# Nanobody substitutions against a HigA family antitoxin

The target is an addiction module antidote protein of the HigA family, from Betaproteobacteria. The site takes in a short acidic loop, the helices on either side of it and a further helical patch later in the chain.

Target sequence: MNRMHNPPHPGTVLAEWLEGVDDMTITAFAAHIGVTRATLSRILNGHSSITPDIAIRLEDALGASREMWSGMQMAHDLWLAAQKPRPRIKRLIRRTVEDAAA

Starting binder, a 122-residue nanobody: QVQLQESGGGLVQPGGSLRLSCAASGFAIDDYIMSWVRQAPGEGREWVSRIGFAASHTYYADSVKGRFTIARDNVKNTLYLLMDSLKSDDTAVYYCARLLRPSDDLSYVDYWGQGTQVTVSS

All structures and binding effects here were computed, not measured, and may be mistaken. Numbering is sequential along each chain and follows no antibody scheme. Every substitution was made in the binder and compared with the best design so far, which I call the reference.

## CDR3 and the acidic stretch

R101T was expected to weaken binding severely. In the starting design, binder R101 formed a salt bridge with D22 in the target's loop, and with threonine there the complex could not be modelled reliably. A long, positive side chain probably suits this acidic loop better than a short, neutral one. The start remained the reference.

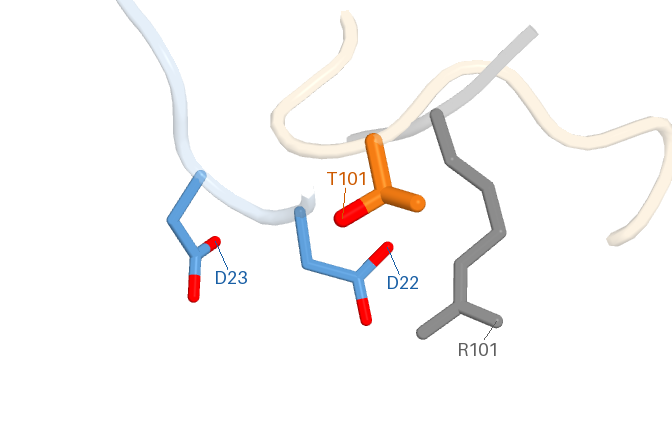
R101T beside target D22 and D23, with the old side chain in gray, the new one in orange and target residues in blue. Throughout, dashed lines are the polar contacts of just the one model drawn; the text follows the consensus of the predictions, so the two can differ.

The way I see it, L100R was a predicted gain for binding. Leucine had only grazed target D22 and D23, whereas arginine made a salt bridge with D23, and the two residues also hydrogen-bonded through their backbones. A positive charge apparently made use of a carboxylate that leucine could not engage. This variant became the reference.

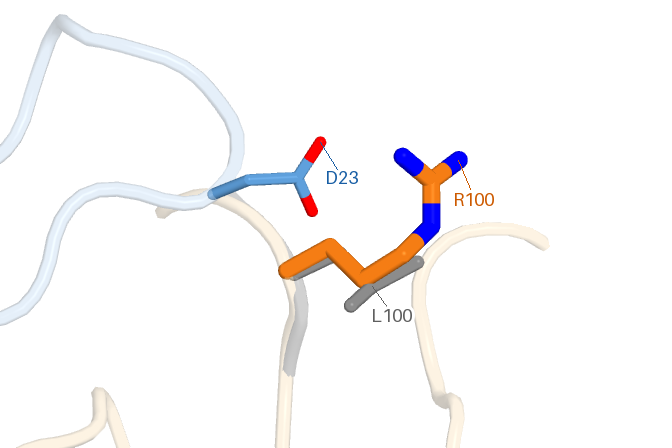
L100R shown with target D23.

Modelled binding to the target, given P102A, rose sharply. Alanine rested against target E19 as proline had, and added a hydrogen bond between their backbones. Proline has no amide hydrogen and restricts the chain, so replacing it plausibly allowed that bond.

Contacts also appeared elsewhere: binder D30 gained a backbone hydrogen bond to target R37, binder F53 reached target T25, and binder R101 settled against target G20. The reference now carried L100R+P102A.

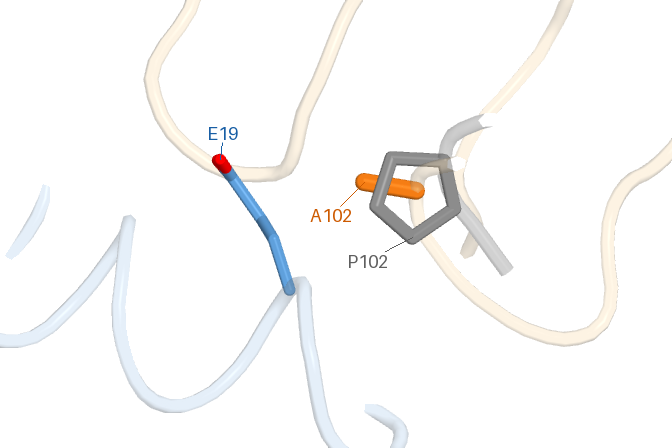
P102A shown with target E19.

## CDR1 and the aromatic residues of CDR2

The D31H variant seemed, in the prediction, to bind far less strongly than the reference. The aspartate had lain against target T25 and T27, hydrogen-bonded to T27 and the backbone of I26 and T27, and formed a salt bridge with R37. Histidine was left touching and hydrogen-bonding to R37 alone.

Binder D30 also lost its bonds to target R37, and binder F53 left target T25. My reading is that a small carboxylate can accept bonds from backbone amides at the start of this helix while pairing with the arginine, which a histidine ring cannot match. D31 stayed.

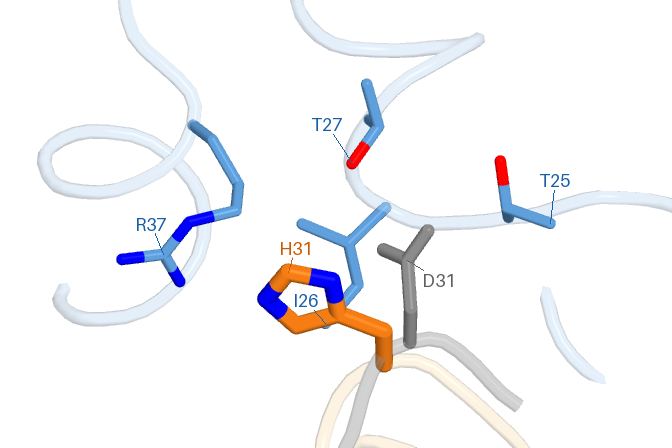
D31H with target T25, I26, T27 and R37.

The Y59H variant was predicted to keep the affinity of the reference. Neither ring made lasting contact with the target, so there was presumably little to gain or lose. The substitution was not carried forward.

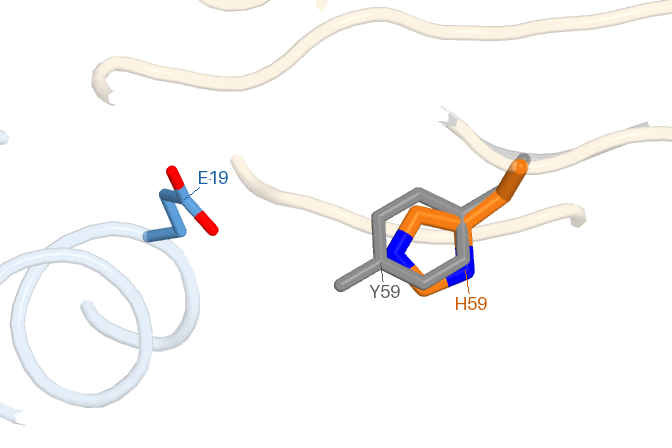
Y59H shown with target E19.

F53N was expected to weaken binding greatly. Phenylalanine had nestled among target L18, E19, M24, T25 and I26, with a backbone hydrogen bond to E19. Asparagine retained only the contact with I26. Binder A54 lost its bond to target E19, and binder H57 lost its bond to target T12 and its packing against E19. Binder D110 also came close to the like charge of target D23. A small polar amide probably could not cover this largely nonpolar patch, and F53 was retained.

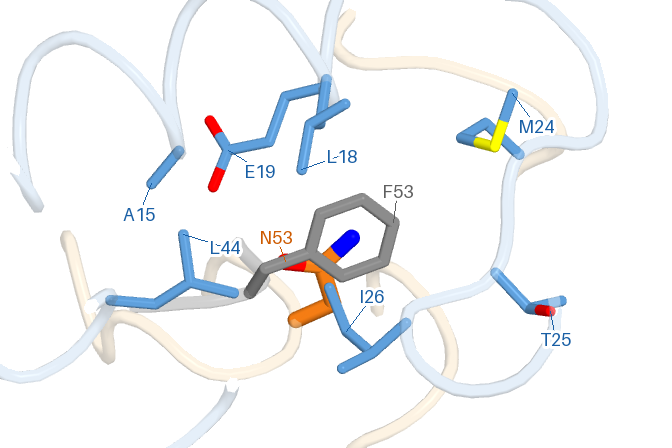
F53N among target A15, L18, E19, M24, T25, I26 and L44.

## Polar contacts of CDR3 and CDR2

As I read the prediction, R100H was a heavy loss for binding. Arginine had held target D23 by a salt bridge and a backbone hydrogen bond, while the histidine variant gave no trustworthy placement on the target. Histidine is shorter and mostly neutral, so it is likely a poor partner for aspartate, though there were no new contacts to check that against. R100 stayed.

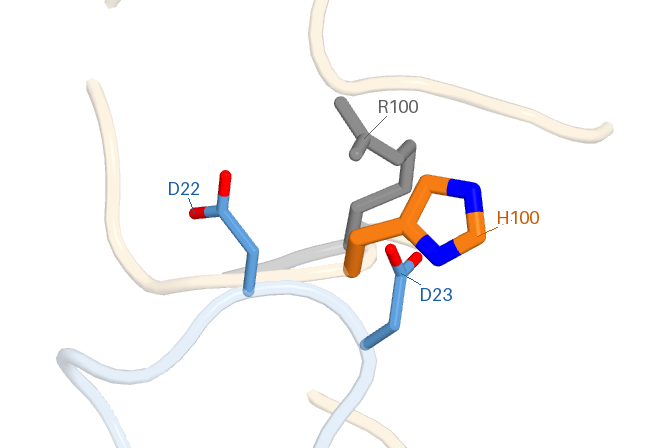
R100H laid onto the earlier design's pose, with target D22 and D23.

Computed binding, given A55Q, stayed level. Alanine and glutamine both hydrogen-bonded to target N45 through the binder's backbone. The longer side chain added no contact of its own, and the reference was unchanged.

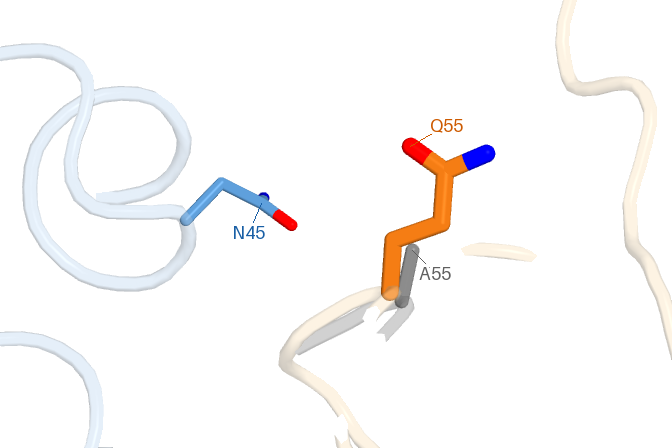
A55Q shown with target N45.

The A55E variant appeared, as modelled, to bind about as strongly as the reference. The backbone bond to target N45 survived again, suggesting that this position tolerates a negative charge as well as extra length. Binder A54 lost its backbone bond to target E19 at no evident cost. Alanine was kept.

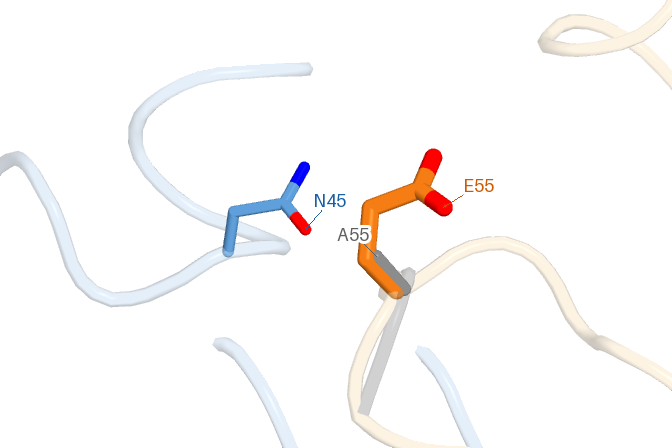
A55E shown with target N45.

The H57R variant was predicted to hold on to the reference's affinity. Histidine had lain along target T12, A15, E16 and E19, hydrogen-bonding to the T12 backbone and to E19. Arginine kept the T12 bond, touched E16 and E19, and formed a salt bridge with E19. Binder A54 meanwhile traded its bond to target E19 for contact with target N45. One polar link to E19 seemed to stand in for another, and H57 remained in the reference.

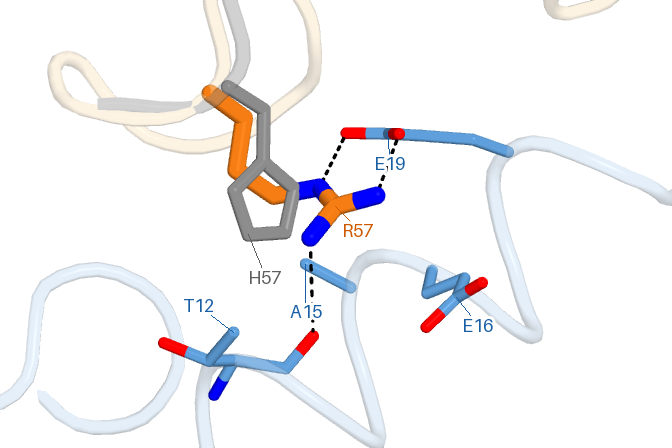
H57R along target T12, A15, E16 and E19.

## Around target R37, D22 and E19

D31T was expected to weaken binding by a wide margin. Threonine merely leaned on target R37, without aspartate's salt bridge or its hydrogen bonds to target I26 and T27. Binder D30 lost its backbone bond to R37 too. Being small and polar was apparently not enough, which points to the carboxylate itself. The substitution was dropped.

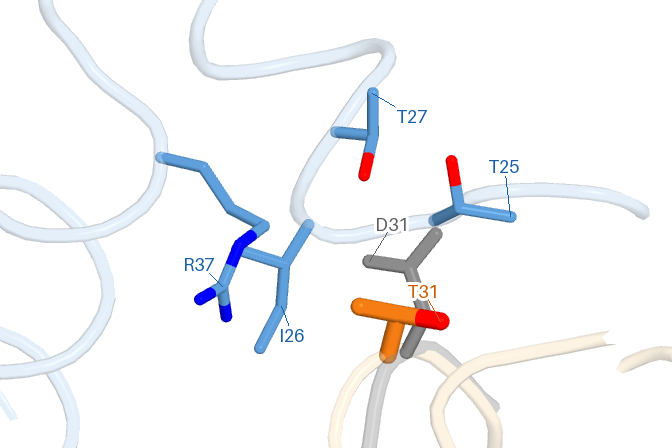
D31T with target T25, I26, T27 and R37.

To my eye, R101K was a non-event for predicted binding. Lysine lay against target G20 and D22 as arginine had, but lacked the salt bridge to D22. Binder R100 also lost its bridge to target D23, and binder D110 drew near that same aspartate. These changes look unfavorable and do not explain the level result. Perhaps length and positive charge matter more here than a particular bridge. R101 was kept.

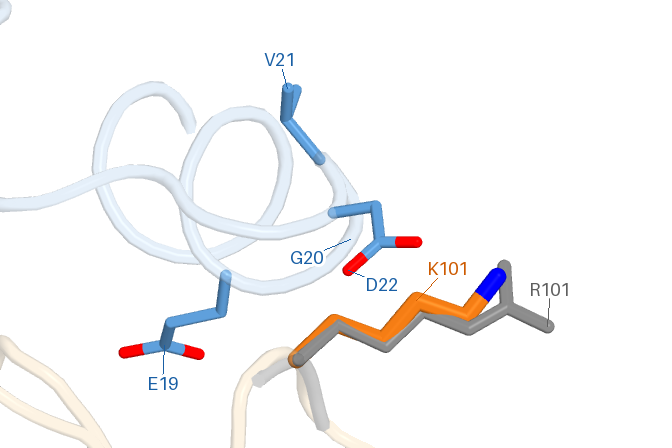
R101K beside target E19, G20, V21 and D22.

Predicted binding, given H57Y, dropped. Tyrosine hydrogen-bonded to the backbone of target T12 and L44 and still touched T12 and A15, but gave up histidine's contacts with E16 and E19. Binder F53 came off target T25, and binder A54 lost its bond to target E19. Since the A54 bond had also vanished in level variants, I suspect the missing side-chain link to E19 mattered more. The reference stood.

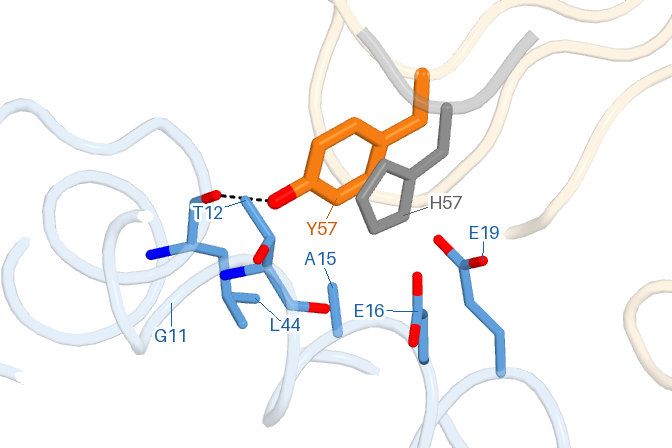
H57Y with target G11, T12, A15, E16, E19 and L44.

It seemed from the modelling that the H57N variant bound about as strongly as the reference. Asparagine shed histidine's packing along the helix but preserved the hydrogen bonds to target E19 and the T12 backbone. Binder Y59 gained a hydrogen bond to target E16, and binder A54 exchanged its E19 bond for contact with target T12. Bridging T12 and E19 may therefore count for more than bulk, although the new contacts could have compensated. Histidine stayed.

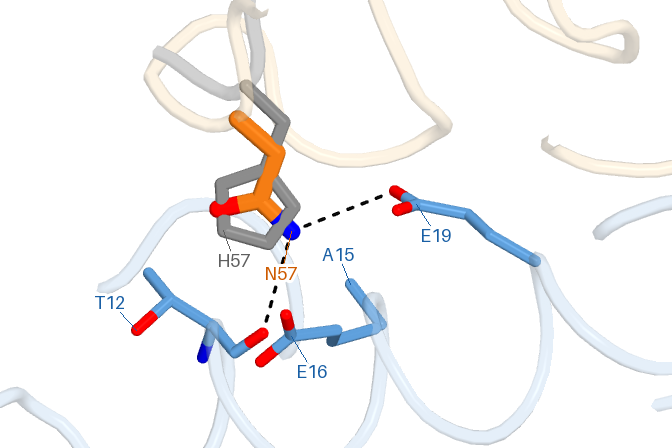
H57N along target T12, A15, E16 and E19.

The D31P variant was predicted to lose a great deal of affinity. Proline only brushed target T25, I26 and T27, and made none of aspartate's polar bonds. Binder D30 and A54 lost their backbone bonds to target R37 and E19 respectively, while binder R100 gained packing against target D23. As with histidine and threonine, the absent carboxylate is the simplest explanation, possibly compounded by proline's rigidity. D31 was retained.

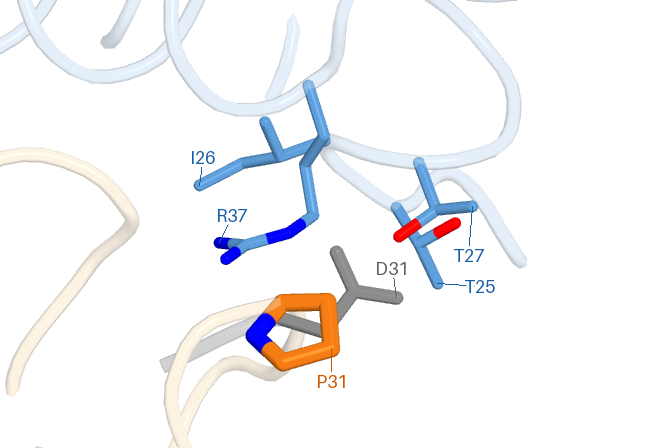
D31P with target T25, I26, T27 and R37.

## The nonpolar patch and neighboring target E19

F53I was expected to weaken binding. Isoleucine kept the contacts with target L18, E19 and I26 and the backbone bond to E19, but touched A15 and L44 in place of M24 and T25. Binder D30 lost its backbone bond to target R37, binder D31 lost its packing against target T27, and binder D110 approached target D23. A branched hydrophobe seemed only a partial replacement for a broad, flat ring, and it was not adopted.

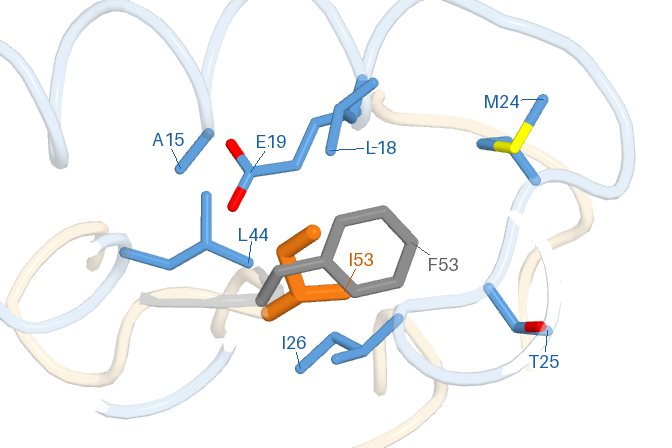
F53I among target A15, L18, E19, M24, T25, I26 and L44.

I read F53H as a loss for computed binding. Histidine also held on to target L18, E19 and I26 and the backbone bond to E19. It hydrogen-bonded to the M24 backbone but no longer packed against M24 or T25. Again binder D30 lost its backbone bond to target R37, and binder D110 neared target D23. The new bond apparently did not make up for a smaller, more polar ring, so phenylalanine stayed.

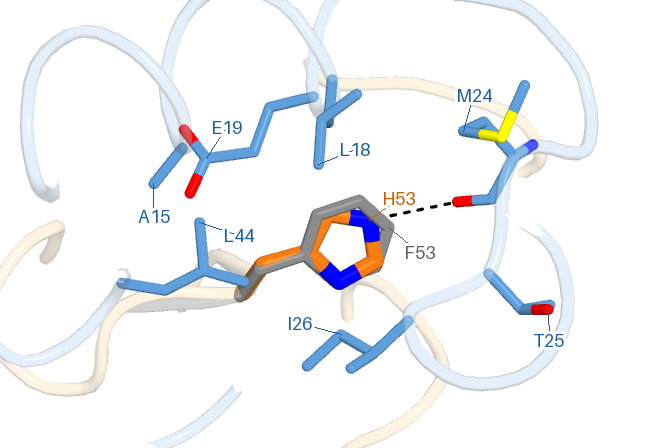
F53H among target A15, L18, E19, M24, T25, I26 and L44.

Modelled binding, given A102S, held steady. Serine reproduced alanine's packing against target E19 and the hydrogen bond between their backbones. That fits the idea that this position benefits from a small residue with a free backbone amide. The reference kept alanine.

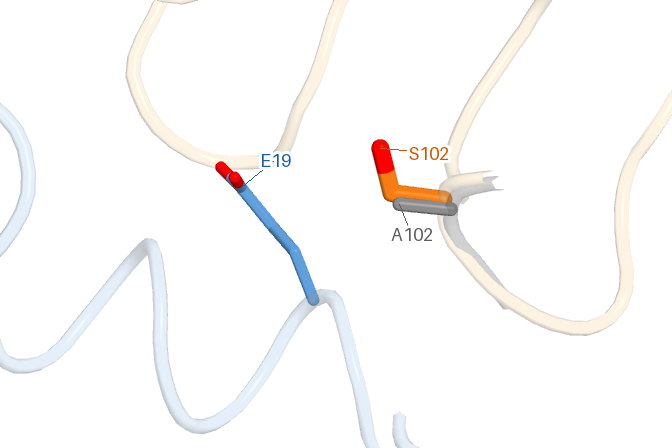
A102S shown with target E19.

## The interface as a whole

The best design was L100R+P102A, which had a confidently modelled interface and was predicted to bind far better than the start.

Final sequence: QVQLQESGGGLVQPGGSLRLSCAASGFAIDDYIMSWVRQAPGEGREWVSRIGFAASHTYYADSVKGRFTIARDNVKNTLYLLMDSLKSDDTAVYYCARLRRASDDLSYVDYWGQGTQVTVSS

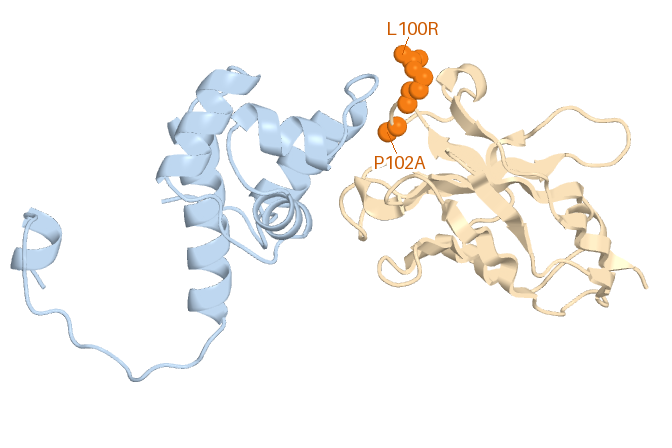
The whole final complex, with the target in pale blue, the binder in pale orange and the side chains of L100R+P102A as orange spheres.

The predictions favored a binder anchored through all three CDRs. In CDR1, that meant aspartate at 31, linking the backbone of target I26 and T27 with R37. In CDR2, it meant phenylalanine at 53 over target L18, M24 and I26, plus a polar residue at 57 able to bond to both target T12 and E19, as histidine, arginine and asparagine did. In CDR3, it meant arginine at 100 for target D23, arginine or lysine at 101 beside target D22, and alanine or serine at 102 for the backbone bond with target E19.

Binder positions 55 and 59 tolerated the substitutions tried without benefiting from them. The predictions argued against removing the carboxylate at 31, going smaller or more polar at 53, and placing tyrosine at 57, leucine or histidine at 100, threonine at 101 or proline at 102.